A tryptophan on one of the target's helices offers a large aromatic surface in a site otherwise rich in aspartate and glutamate. The target is a DUF2750 domain-containing protein from Alteromonadaceae, and its partner is a 94-residue minibinder. All structures and binding changes here are computed, not measured.

Target: MQTLDELISLPYERRKQAFVNIIKDTHELWILADQDGAVMLVAEDEDCIPVWPSKETAEVWQDSEWQNCTPRCIKVKDWQERWTNGMLEDDLCVVVFPVPGESAMTMFPDEFDAMLSPP

Starting binder: SEARAEELVRGGLDERRARIRLKRALAGLSEAERRAFLERYRDLIPPAQRAEILERSLRKRERMERFEERRRRHGAAGGRYIPPDREAFEALLQ

The predicted pose of the binder on its target:
């Protein structure tokens, strides 16, 4: 199991693979949220929802602009059933495992779902 | 961009991903440009999708206005999102 410091130091492609490996074991993903909703960011000119593989990886952001937000756990099945279609209707993307100080890469919500449920 | 939208339409809109990308490419055009594009390619774009594209550009503008208002109140923290299935989000707060 890789440490938090090792995970956040990975280049994006490796962080994405680590995300997939972790949630295949846990069946859960994490967001940051407050009473008004899930945090959003802009990446590649798209409005996006960031997701993380664990509570600890999301908490890295609590020392910054989202200090008043709380990590929230979402079952992957619930995400796929209840978040994906709404995000598509609202023209949102997913940002997988962003780290502070790095430009984020976007993924369409249906591409994200396919990544989580390989054939 | 209009060039991206034309590429998507000519490549076919049978896949859901292509239809979503078309909506996004057209959202960046002016209202006049978008309407002209939809008329030019009306035979290749289903009527329901044409109507949806026009409605979504209004919803995107409204969402961006709410996002900017939240940014003013929260500083650099940005906006917040609740999916249309609000219960999916509210359950997380329990």
């Amino acid at each position: 199991m890789q440490t938090l410091d090792e995970l956040i130091s990975l280049p994006y492609e490796r962080r994405k693979q680590a995300f997939v490996n972790i949630i295949k074991d846990t069946h859960e993903l994490w967001i940051l949220a407050d009473q008004d909703g899930a945090v959003m960011l802009v990446a590649e000119d798209e409005d996006c929802i960031p997701v993380w593989p664990s509570k600890e990886t999301a908490e890295v952001w609590q020392d910054s602009e989202w200090q008043n937000c709380t990590p929230r756990c979402i079952k992957v099945k619930d995400w796929q059933e209840r978040w994906t279609n709404g995000m598509l209707e609202d023209d949102l993307c997913v940002v997988v495992f962003p780290v502070p100080g790095e430009s984020a890469m976007t993924m369409f919500p249906d591409e994200f779902d396919a990544m989580l449920s390989p054939p | 961009s209009e060039a991206r939208a034309e590429e998507l339409v000519r490549g076919g809109l049978d896949e859901r991903r292509a239809r979503i990308r078309l909506k996004r490419a057209l959202a960046g055009l002016s209202e006049a440009e978008r309407r002209a594009f939809l008329e030019r390619y009306r035979d290749l774009i289903p009527p329901a999708q044409r109507a949806e594209i026009l409605e979504r550009s209004l919803r995107k503008r409204e969402r961006m206005e709410r996002f900017e208002e939240r940014r003013r109140r929260h500083g650099a923290a940005g906006g917040r999102y609740i999916p249309p299935d609000r219960e999916a989000f509210e359950a997380l707060l329990q």

The binder's helical arginines face the target's acids, while its loop around Tyr81 runs alongside target Ala38 and Met40. Each mutant is compared with the template, the best design so far.

## Mutant 1

A76D/P83R is a poorer predicted binder than the starting design. Binder Ala76 grazed target Glu65, and Pro83 rested on target Trp83. The mutant has no reliable pose, so charge repulsion at 76 and a loosened loop at 83 are only possibilities.

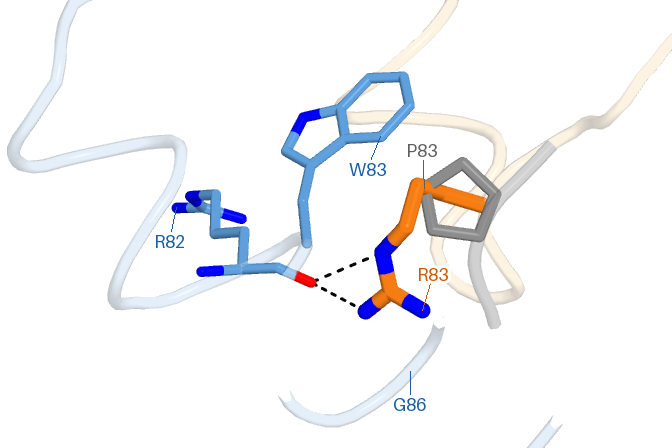
P83R near target Arg82, Trp83 and Gly86, with the old side chain gray, the new one orange and the target blue. The close-ups each come from a single predicted structure, whose polar contacts are dashed; some don't hold up in repeat predictions, and the text doesn't count them.

## Mutant 2

R17K/D85T underperforms in silico. Binder Arg17 formed a salt bridge with target Glu111, and Asp85 with target Arg82. Threonine gives up the charge and lysine shortens the reach, but no dependable pose shows which matters.

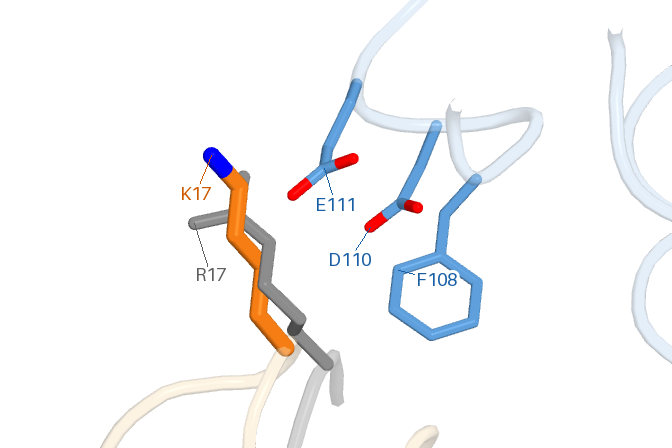
R17K beside target Phe108, Asp110 and Glu111.

## Mutant 3

With A76L/A88L, predicted binding is poorer. Binder Ala88 sat against target Arg82, while Ala76 hardly met the target. Leucine may be too bulky at either position, though the complex is too uncertain to tell.

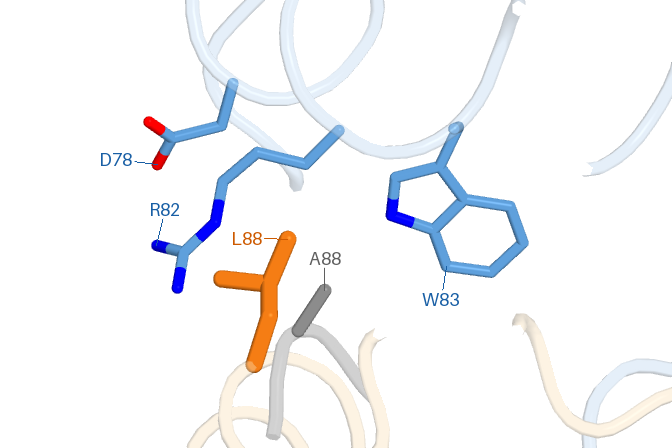
A88L with target Asp78, Arg82 and Trp83.

## Mutant 4

G79P/Y81L/P83R performs about level with the template in silico. The pose shifts: Leu81 leaves the tyrosine's site among target Met40, Ile49 and Trp83 for the stretch around Asp34, and binder Arg83 moves to target Asp36 and Gly37. Pro79 touches target Cys69, while binder Arg80 takes over the backbone hydrogen bond to Met40. New salt bridges from binder Lys23 and Arg70 may offset the losses.

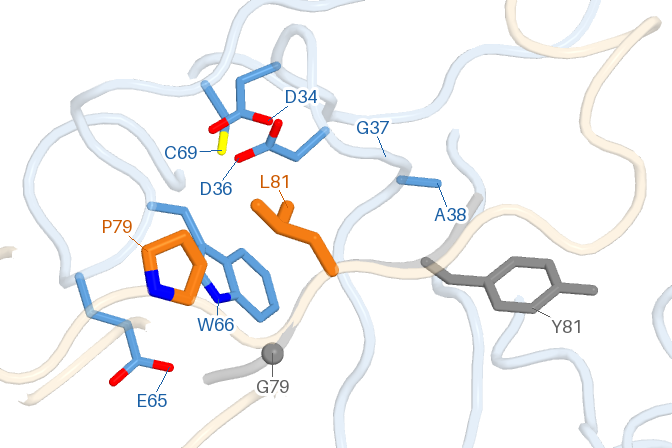
Y81L and G79P near target Asp34, Gly37 and Cys69, with the old binder laid onto the new pose.

## Mutant 5

K60V/G79P is a far better predicted binder and becomes the template. Pro79 keeps glycine's backbone hydrogen bond to target Met40 and adds packing against it. Position 60 has no steady contact before or after, while binder Arg4 and Arg17 gain salt bridges to target Asp45 and Glu46. Proline may stiffen the loop in a useful shape, but neither substitution is tested alone.

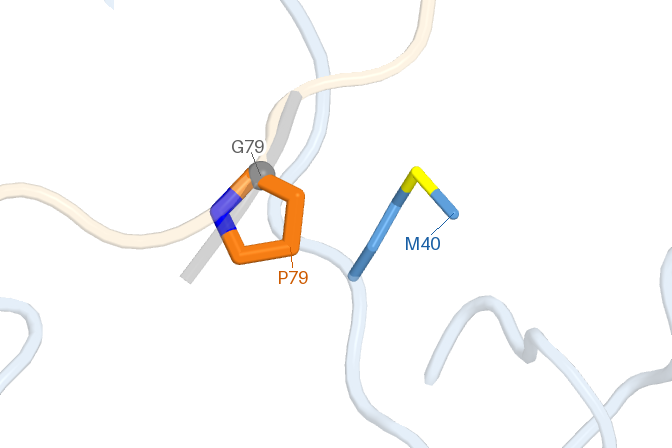
G79P next to target Met40.

## Mutant 6

F89R/L92Y underperforms the new template in silico. Binder Phe89 lay against target Ala33, Gly37 and Trp83, whereas arginine finds no steady partner. Tyr92 takes over that patch, abandoning leucine's contacts with target Arg72 and Ile74. One ring apparently cannot do the work of both residues.

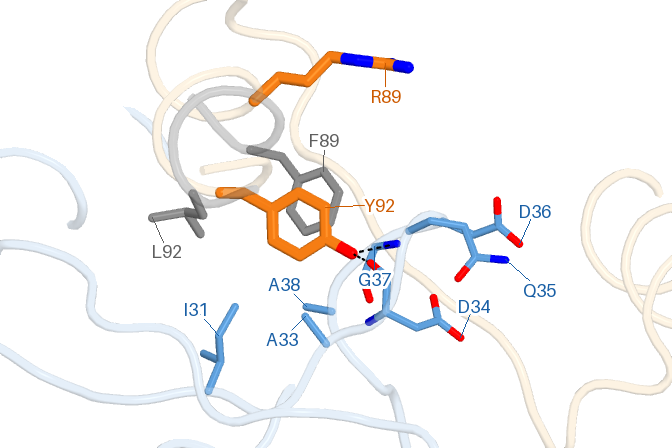
L92Y and F89R around target Ala33, Asp34 and Gly37.

## Mutant 7

R21F/P83M makes a much poorer predicted binder. Binder Arg21 bridged target Glu44 and Glu46, which phenylalanine cannot do, and Pro83 lay on target Trp83. Either loss could matter, and no trustworthy pose emerges.

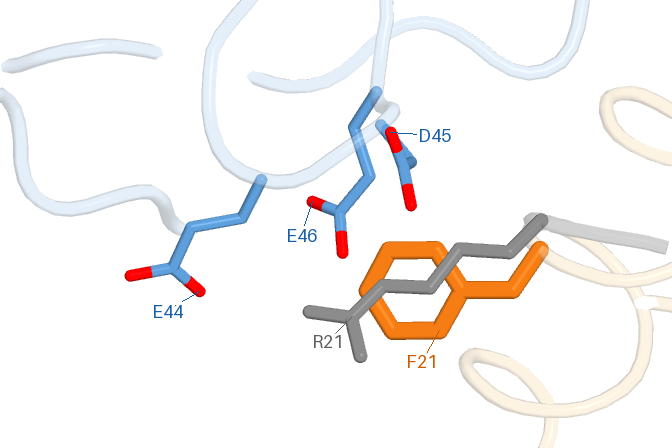
R21F laid onto the template's pose beside target Glu44, Asp45 and Glu46.

## Mutant 8

P79D/R80Y/Y81W falls far below the template in silico. Asp79 still holds target Met40, and Tyr80 trades a salt bridge with target Asp34 for a hydrogen bond. Trp81 fills much the same site as tyrosine but loses the hydrogen bond to target Gly86's backbone. With so much retained, the contacts explain the drop poorly.

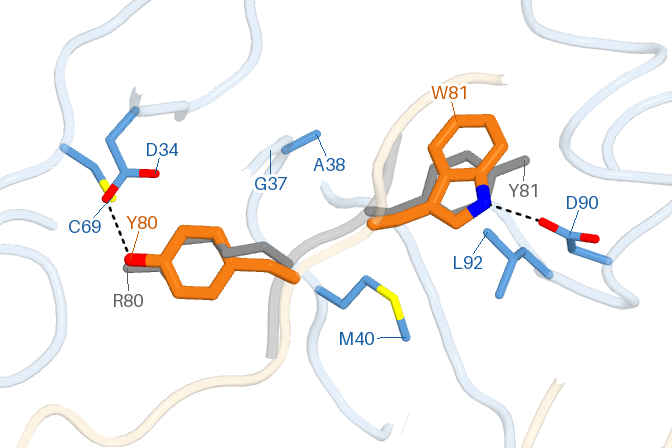
Y81W and R80Y among target Asp34, Ala38, Met40 and Asp90.

## Mutant 9

R17K/R63K/A88E underperforms badly in silico. Binder Arg17 engaged target Glu46, Thr106 and Phe108, Arg63 linked target Asp47 with the backbone of Asp90, and Ala88 touched target Arg82. Lysine lacks arginine's flat, many-donor tip and may not sustain such networks, although the pose is unresolved and Glu88 could also contribute.

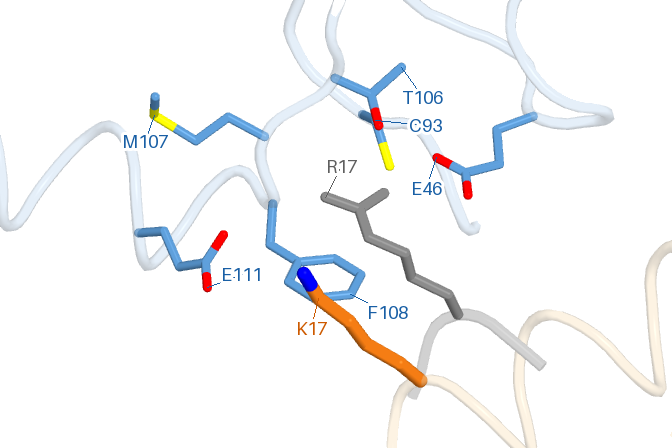
R17K laid onto the template's pose near target Glu46, Thr106 and Phe108.

## Mutant 10

Predicted binding is far poorer for P79E/R80Y. Binder Pro79 held target Met40 and Arg80 paired with target Asp34, but the replacements cannot be placed reliably. Like mutant 8, this one swaps proline for an acid on an acidic surface and puts tyrosine at 80, so the causes remain entangled.

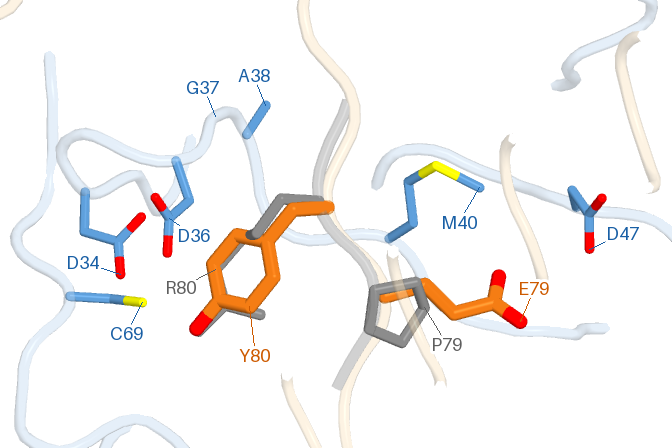
R80Y and P79E near target Asp34, Asp36 and Met40.

## Mutant 11

R4Y/R59V is a much poorer predicted binder. Tyr4 reduces a salt bridge with target Asp45 to a hydrogen bond, and Val59 drops the one with target Asp90. Binder Arg21 also loses its pairing with target Glu44. Removing positive charge opposite these acids is a plausible cause.

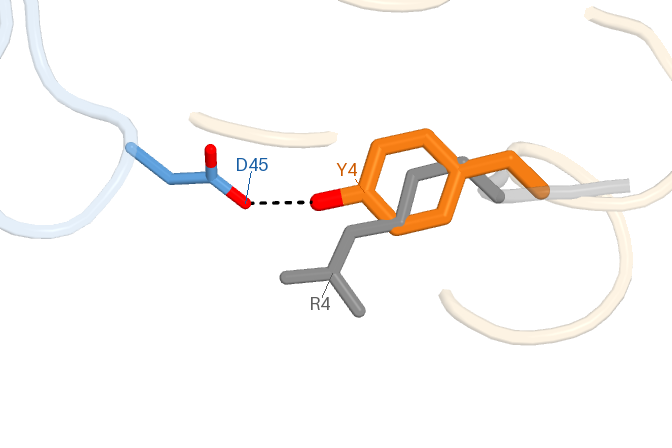
R4Y beside target Asp45.

## Mutant 12

K23R/R70F/R80L outperforms the template in silico and replaces it. Arg23 keeps lysine's salt bridge to target Asp91. Phe70 gives up bridges to target Asp34 and Asp36 but still lies against Asp36, while Leu80 leaves Asp34 to pack on target Ala38 and Val39. Binder Ile20 also gains contact with Asp91. Nonpolar packing seems able to replace charge here, though no single substitution can claim the gain.

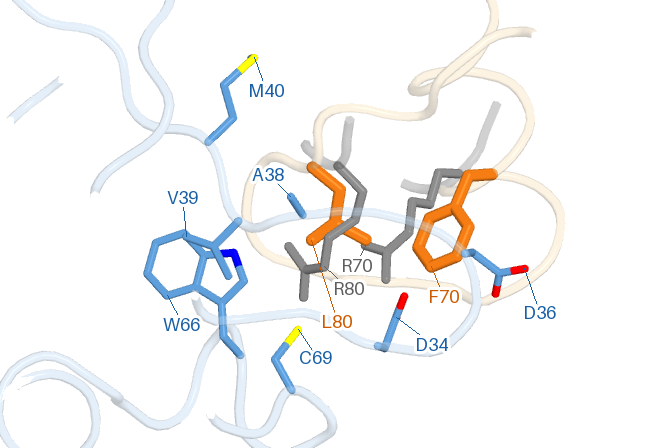
R80L and R70F among target Asp34, Asp36, Ala38 and Val39.

## Mutant 13

R24G/R66M/L93T greatly underperforms this template in silico. Binder Arg24 lay along target Asp45 and Glu46 and paired with Asp47, Leu93 rested on target Arg72, and Arg66 only brushed target Asp90. No convincing pose forms. Glycine removes a well-engaged side chain and may weaken its helix, making it a natural suspect.

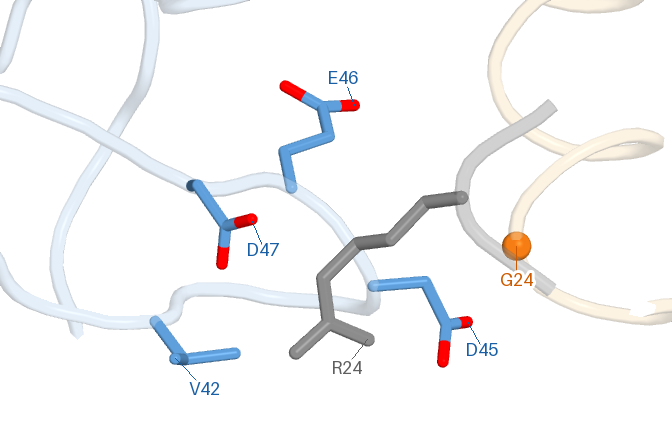
R24G laid onto the template's pose near target Asp45, Glu46 and Asp47.

## Mutant 14

R24I/F89M/L93F is also a far poorer predicted binder. Isoleucine cannot reproduce Arg24's salt bridge to target Asp47, methionine lacks the ring that spanned target Gln35 to Ala38 and Trp83, and Phe93 adds bulk where leucine met target Arg72. The uncertain pose leaves these explanations unseparated.

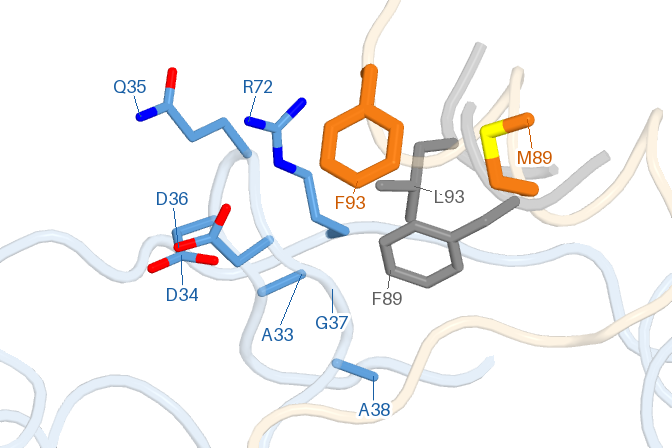
F89M and L93F near target Gln35, Gly37 and Arg72.

## Mutant 15

In silico, R23T/G78L/F89I underperforms by a wide margin. Threonine cannot keep the salt bridge to target Asp91, leucine may hinder the backbone hydrogen bond that Gly78 made with target Glu65, and isoleucine removes the ring at 89. These are inferences, as the binder has no settled pose.

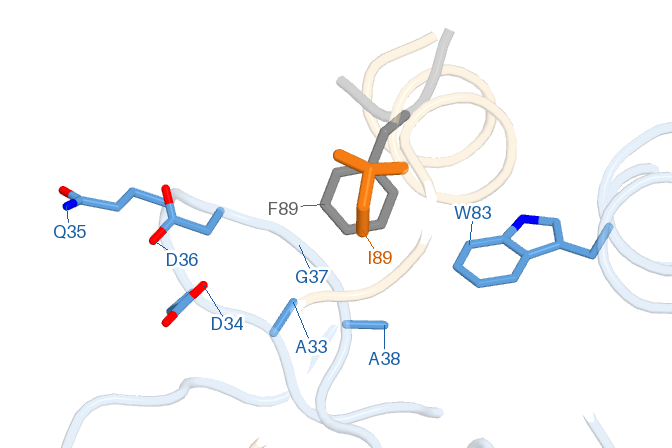
F89I beside target Gly37, Ala38 and Trp83.

## Mutant 16

R16L/I20E/R21Q yields a much poorer predicted binder. Binder Arg16 paired with target Asp110, Arg21 with target Glu44 and Glu46, and Ile20 lay against target Asp91 and Phe108. The pose is unreliable, but stripping positive charge while adding an acid near Asp91 would be expected to repel this surface.

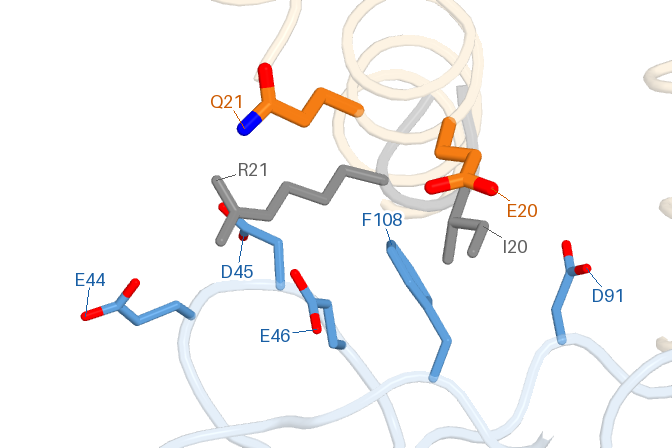
R21Q and I20E laid onto the template's pose near target Glu44, Glu46, Asp91 and Phe108.

## What the target wants

The best design is mutant 12, which carries K23R/K60V/R70F/G79P/R80L. It is a far better predicted binder than the start, with a confidently modelled interface.

Final binder: SEARAEELVRGGLDERRARIRLRRALAGLSEAERRAFLERYRDLIPPAQRAEILERSLRVRERMERFEEFRRRHGAAGPLYIPPDREAFEALLQ

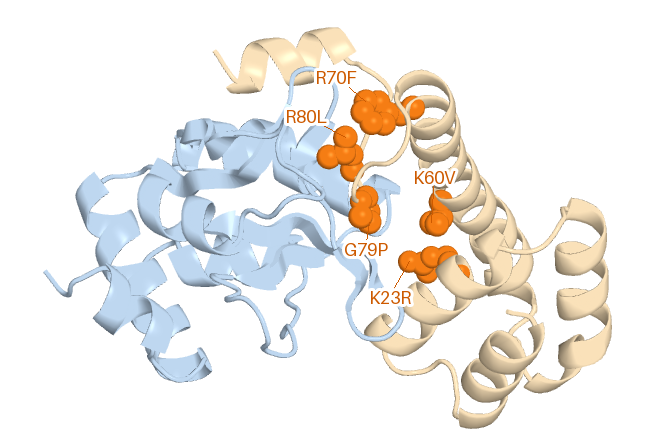
The final complex, with the target pale blue, the binder pale orange and side chains changed from the start as orange spheres.

The predictions favor arginines facing the target's acids: binder positions 4, 17, 21, 24 and 63 toward Glu44 through Asp47, positions 23, 56 and 59 toward Glu89 through Asp91, and position 16 toward Asp110. Nonpolar Ile20 and Val60 pack beside target Asp91.

In the binder's loop, they favor Gly78, Pro79, Leu80 and Tyr81, combining backbone hydrogen bonds with packing along target Ala38 to Met40, with Pro83 retained. Nearby, binder Phe70 rests on target Asp36, Phe89 and Leu92 meet target Trp83, and Leu93 meets target Arg72.

Because substitutions always come in groups, the warnings are provisional. The predictions disfavor acids at binder positions 20 and 79, losing the ring at 89, and replacing the arginines that face target Glu44 through Asp47, even with lysine. Charge appears more negotiable opposite target Asp34, where the best design uses nonpolar side chains at 70 and 80.